A minibinder for the YdaS antitoxin

The starting design was a minibinder of 68 residues in four helices. It met its target, the YdaS antitoxin of the YdaST toxin-antitoxin system from Sphingomonadaceae, mainly through its third helix, the loops on either side, and its fourth helix. All the structures and binding effects here were predicted by computer, and none was measured.

The target sequence: MSDILDHRQIPVGQTFIDPLVVEQMKRLATAKTDEALNDRFGISYNTWRKLIAGRPVRRSLAERVTDRVRHIAQIEGHQVR

The starting binder: QSNREFEREVLRLMSEREFRRFRRDYAREYPDTAKTLRDLLSSYDSPEELARQARRFRRRERARAAAQ

The two are predicted to dock like this:
Amino acid sequence: MSDILDHRQIPVGQTFIDPLVVEQMKRLATAKTDEALNDRFGISYNTWRKLIAGRPVRRSLAERVTDRVRHIAQIEGHQVR
Amino acid sequence: QSNREFEREVLRLMSEREFRRFRRDYAREYPDTAKTLRDLLSSYDSPEELARQARRFRRRERARAAAQ
């Protein structure tokens, strides 16, 4: 599935975030406001829209968001699989 | 885009003083998600988005100060 998208020439330094992480973000989100998303995940509303849409983002952002989601799940007892 | 290249582009969009202020105030507001420079630079998908957020955040901080 992701192999088809690899042929589209993603800009250097960008990647797709794991869709399972995105689904966990939807469960963990307190609100979809810029302020709530910054507080919860350290991202803007515009970035949230990109992630929900399956758009590629900067690799460092994807890695940080993934790590943040795993951290929240660990301290709140949720599973990220 | 590396974090060094990203930061360089941010400093084309705002002064160093403005950037340091944003780092400090943002980290105070969101201590769990922006503890380091790397965290802040990795919170936004583009330098232009960071610059827009810095301006929005500055306005909110000024409004809070005026209300004290």

The middle of the binder lay against two target arginines, Arg58 and Arg64, and its first helix also reached Arg58. Binder Tyr26 and Tyr30 rested on target Asn38, while the fourth helix formed salt bridges to target Asp34 and Glu35. Each candidate was one mutation away from the best design so far.

The first candidate changed serine 42 to threonine in the third helix, where the serine lay against target Ser60 and Arg64. The predicted affinity about equalled that of the starting design. Threonine kept both contacts and added a hydrogen bond to Arg64, but binder Glu49 lost one to target Thr47, perhaps offsetting the gain. Serine stayed.

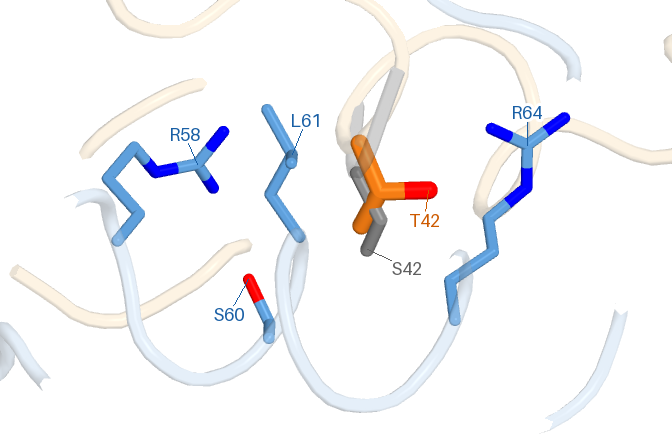
Serine 42 to threonine, with the old side chain gray, the new one orange, and target Arg58, Ser60, Leu61 and Arg64 blue. Throughout, dashed lines are the polar contacts of just the one model drawn; some don't hold up in repeat predictions, and the text doesn't count them.

Next came serine 42 to glutamine, at the same spot beside target Ser60 and Arg64. The modelled complex was likely no tighter or looser. Glutamine touched the same pair, suggesting that this position accepted polar side chains of several sizes.

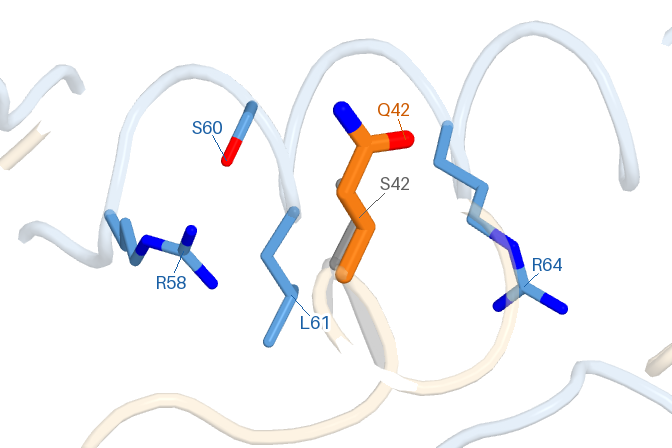
Serine 42 to glutamine, with target Arg58, Ser60, Leu61 and Arg64.

In the fourth helix, arginine 60 to lysine replaced a residue that leaned on target Glu35 and formed a salt bridge with it. With this mutation, the complex was expected to be about as stable as before. Lysine preserved the bridge, so the positive charge was probably what counted.

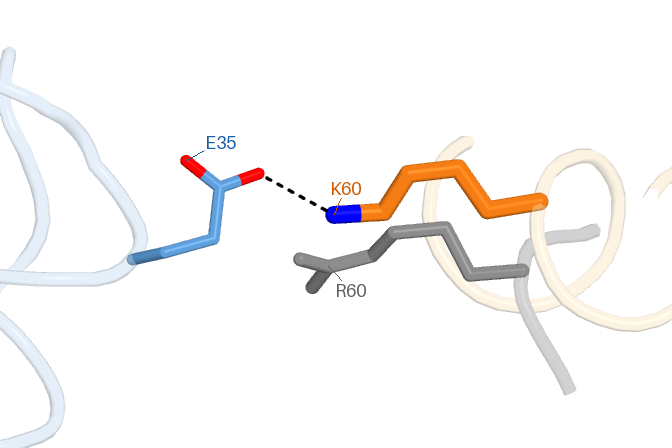
Arginine 60 to lysine, with target Glu35.

Aspartate 45 to tyrosine altered the loop after the third helix. The aspartate paired with target Lys50, touched Val57 and hydrogen-bonded to the backbone of Arg58. On this prediction, the mutation would make binding far weaker. The binder could no longer be placed reliably on the target, plausibly because a bulky, neutral ring could not stand in for a small acid.

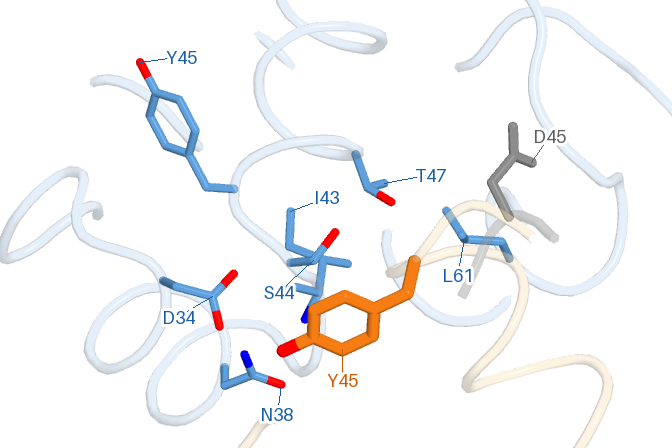
Aspartate 45 to tyrosine, laid onto the earlier pose, with the target's Asp34, Asn38, Ile43, Ser44, Tyr45, Thr47 and Leu61.

Phenylalanine 6 to valine removed a ring in the first helix that rested on target Arg58. The calculation placed it roughly level with the best design so far. Valine still touched Arg58, and binder Asn3 gained a hydrogen bond to target Ser60. An aromatic ring was apparently not essential here.

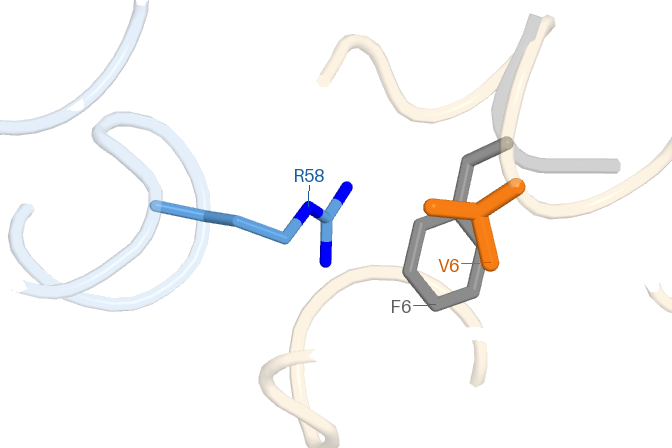
Phenylalanine 6 to valine, with target Arg58.

Tyrosine 44 to glutamine changed a loop residue that lay against target Ser44 and hydrogen-bonded through its backbone to Arg58. The computed affinity trailed far behind that of the best design so far. No dependable bound arrangement emerged. Glutamine has the same backbone, so the ring may have been needed to hold the loop in shape.

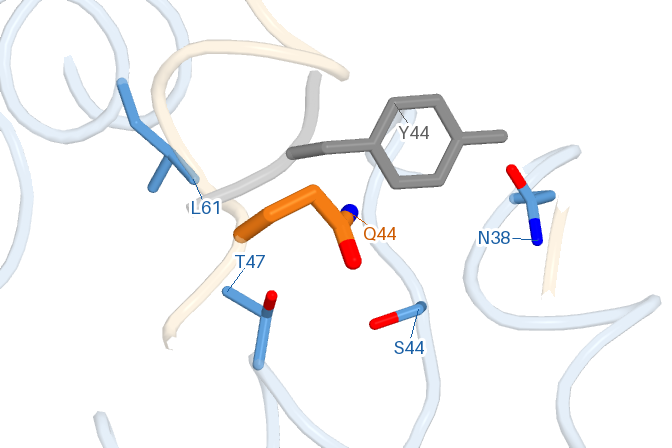
Tyrosine 44 to glutamine, laid onto the earlier pose, with target Asn38, Ser44, Thr47 and Leu61.

Threonine 36 to serine fell in the loop before the third helix, at a residue with no consistent target contact. The predicted complex was likely no different in strength. Serine found no lasting partner either, and the missing methyl group seemed to matter little.

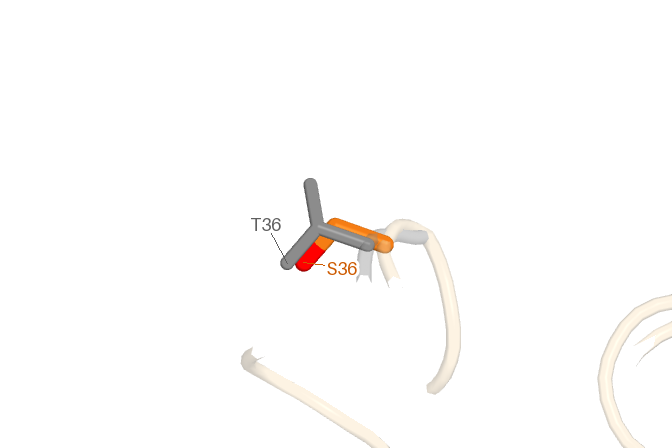
Threonine 36 to serine, with no target residue near enough to draw.

Leucine 41 to aspartate changed a third-helix residue whose backbone hydrogen-bonded to target Arg58. Assuming the binder took this mutation, the complex was predicted to be far less stable. Its position on the target became uncertain. Although an acid near an arginine sounds attractive, the leucine may have supported the binder's own fold and so positioned that backbone.

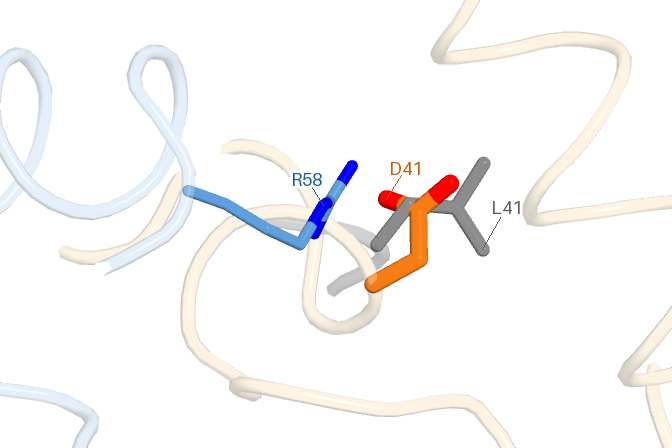
Leucine 41 to aspartate, laid onto the earlier pose, with target Arg58.

Still on the starting design, phenylalanine 6 to tyrosine added a hydroxyl to the ring beside target Arg58. By this prediction, binding would be weaker. Tyrosine rested on Arg58 too, so the contacts did not explain the loss.

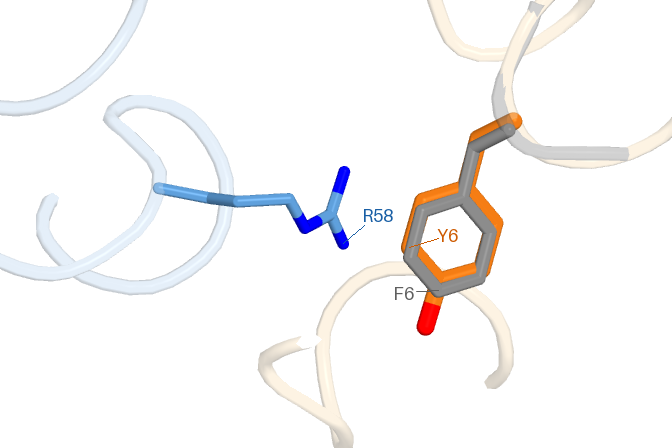
Phenylalanine 6 to tyrosine, with target Arg58.

Tyrosine 44 to phenylalanine took the hydroxyl off the loop residue that met target Ser44 and Arg58. The calculation put it above the starting design, and it was carried forward. Phe44 kept the backbone bond to Arg58 but no longer leaned on Ser44, while binder Glu49 traded its hydrogen bond with target Thr47 for one with Asn46. Taken with the glutamine result, this suggested that the ring was the useful part.

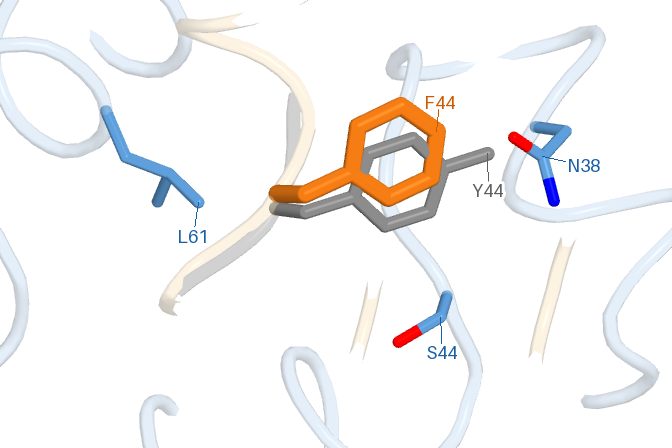
Tyrosine 44 to phenylalanine, with target Asn38, Ser44 and Leu61.

With Phe44 in the binder, phenylalanine 6 to tyrosine was tried again at the contact with target Arg58. Its predicted affinity fell far short of that of the best design so far. The contact again survived. One possible cost was a hydroxyl partly shielded from water without a partner.

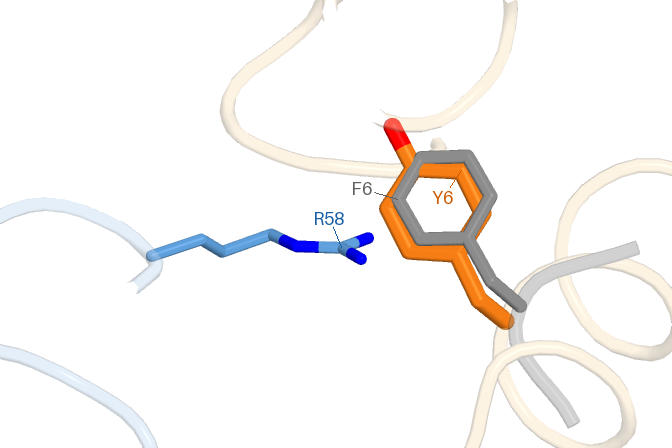
Phenylalanine 6 to tyrosine, beside target Arg58.

Phenylalanine 6 to aspartate swapped the same ring on target Arg58 for a negative charge. The modelled complex was likely much looser. Aspartate did form a salt bridge with Arg58, but hydrogen bonds disappeared between binder Asn3 and target Arg58, and between binder Glu49 and target Asn46. A new charge pair apparently could not make up for those bonds and the lost nonpolar surface.

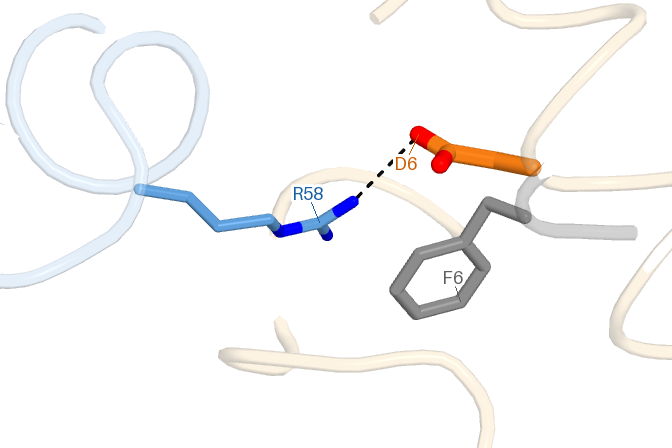
Phenylalanine 6 to aspartate, with target Arg58.

Phenylalanine 57 to isoleucine changed a fourth-helix residue that had no persistent contact with the target. With isoleucine there, the complex was expected to be more stable, and this mutation was carried forward alongside Phe44. Ile57 had no regular target partner either, and binder Arg60 stopped leaning on target Glu35 while keeping its salt bridge. The contacts did not account for the gain, which may have come from packing within the binder.

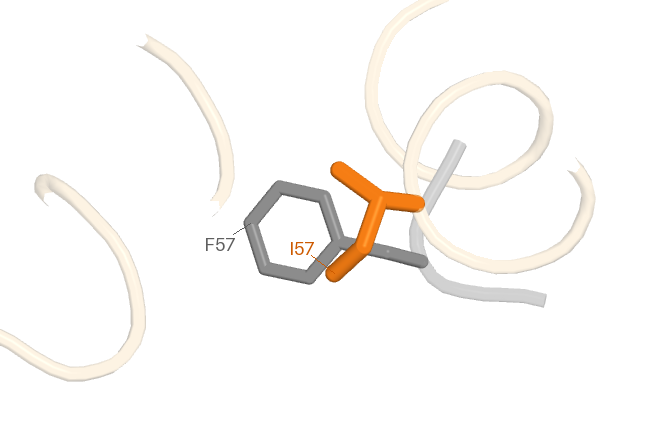
Phenylalanine 57 to isoleucine, with no target residue near enough to draw.

On this doubly mutated binder, phenylalanine 6 to tyrosine revisited the ring against target Arg58. The prediction was for weaker binding. Tyrosine stayed on Arg58, and binder Gln53 even gained a hydrogen bond to target Asn38. The hydroxyl had now been disfavored in three backgrounds, which pointed to a preference of the position itself.

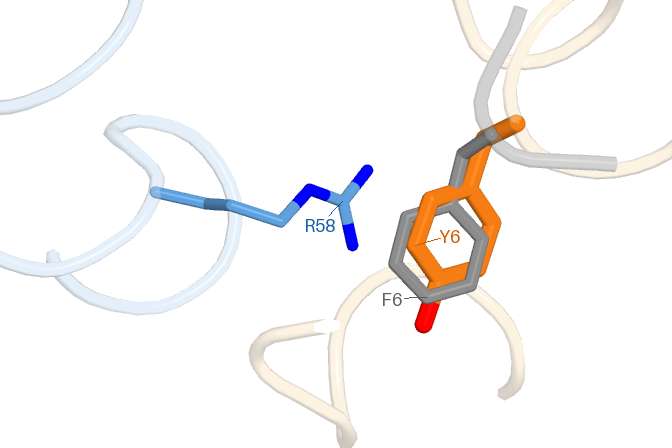
Phenylalanine 6 to tyrosine, shown with target Arg58.

Aspartate 39 to valine altered a third-helix residue that held target Arg64 through a salt bridge, close packing and a hydrogen bond from the binder's backbone. The calculation placed it far below the best design so far. Valine only grazed Arg64. Binder Ser42 gained a backbone bond to that arginine, but binder Thr33 lost hydrogen bonds to target Asn38 and Arg64, and binder Ser43 lost one to target Gly42. The aspartate seemed to organize its neighbors too.

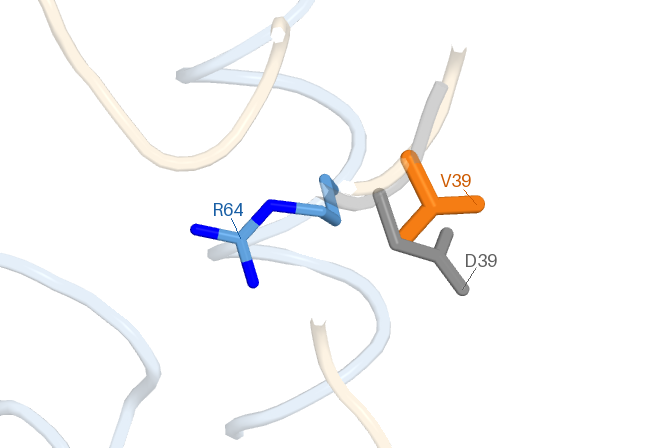
Aspartate 39 to valine, with target Arg64.

Aspartate 45 to leucine returned to the loop residue that engaged target Lys50, Val57 and Arg58. The computed affinity lagged far behind that of the best design so far, and no trustworthy placement was found. Leucine is much closer to aspartate in shape than tyrosine is, so losing the carboxylate was the likelier common cause.

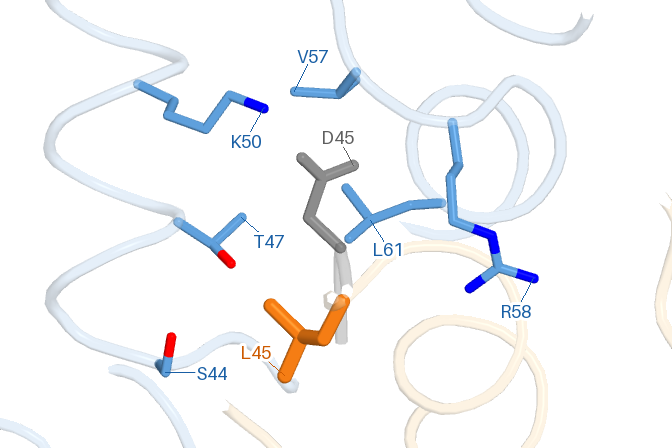
Aspartate 45 to leucine, laid onto the earlier pose, with target Ser44, Thr47, Lys50, Val57, Arg58 and Leu61.

Aspartate 39 to phenylalanine put a ring in place of the acid paired with target Arg64. The predicted complex was likely far looser. Rings can stack on arginine, but this one hardly met it. Binder Thr33 lost its backbone bond to Arg64, and binder Glu49 shifted from target Asn46 back to Thr47. Bulk was apparently no substitute for charge.

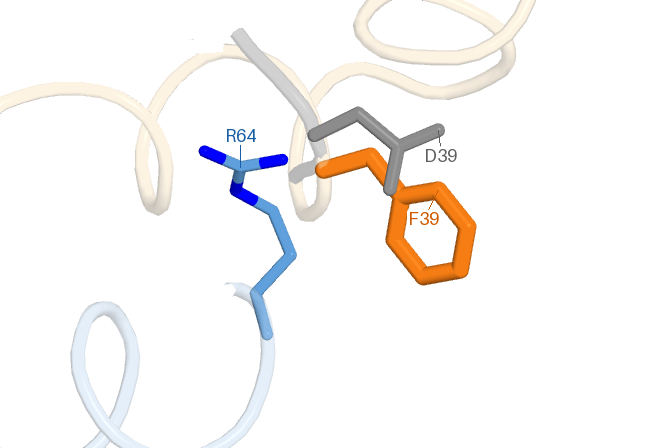
Aspartate 39 to phenylalanine, with target Arg64.

Aspartate 39 to glycine removed the side chain that bridged to target Arg64 altogether. On this prediction, binding would be weaker, though by less than with valine or phenylalanine. Glycine scarcely reached Arg64, binder Tyr26 and Thr33 loosened their hold on target Asn38, and binder Ser43 lost its bond to target Gly42. Losing the acid probably hurt in every case, with nonpolar side chains adding a further cost.

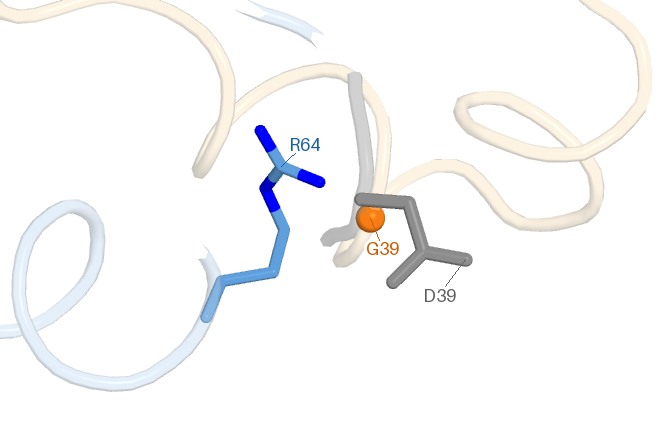
Aspartate 39 to glycine, with target Arg64.

The best design overall carried tyrosine 44 to phenylalanine and phenylalanine 57 to isoleucine. It was predicted to bind far better than the starting design, with a confidently modelled interface.

Its sequence: QSNREFEREVLRLMSEREFRRFRRDYAREYPDTAKTLRDLLSSFDSPEELARQARRIRRRERARAAAQ

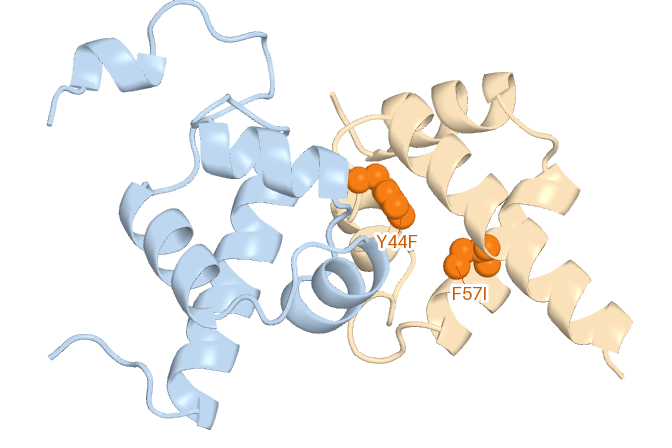
The whole final complex, with the target pale blue, the binder pale orange, and the mutated side chains Phe44 and Ile57 as orange spheres.

So what did this target want from a binder? The predictions favored small acids facing its positive charges: binder Asp39 at target Arg64, and binder Asp45 at target Lys50. Around target Arg58, they favored leucine at binder position 41 and an aromatic ring at 44, preferably phenylalanine, both bonding through their backbones. At binder position 6 they favored a nonpolar side chain, either phenylalanine or valine.

Elsewhere on the binder, they preferred isoleucine to phenylalanine at 57, accepted arginine or lysine at 60 opposite target Glu35, and tolerated the polar swaps tried at 36 and 42. They argued against giving up either Asp39 or Asp45, against removing the ring at 44, against a hydroxyl at 6, and against placing an acid at 6 or 41 merely because an arginine was nearby.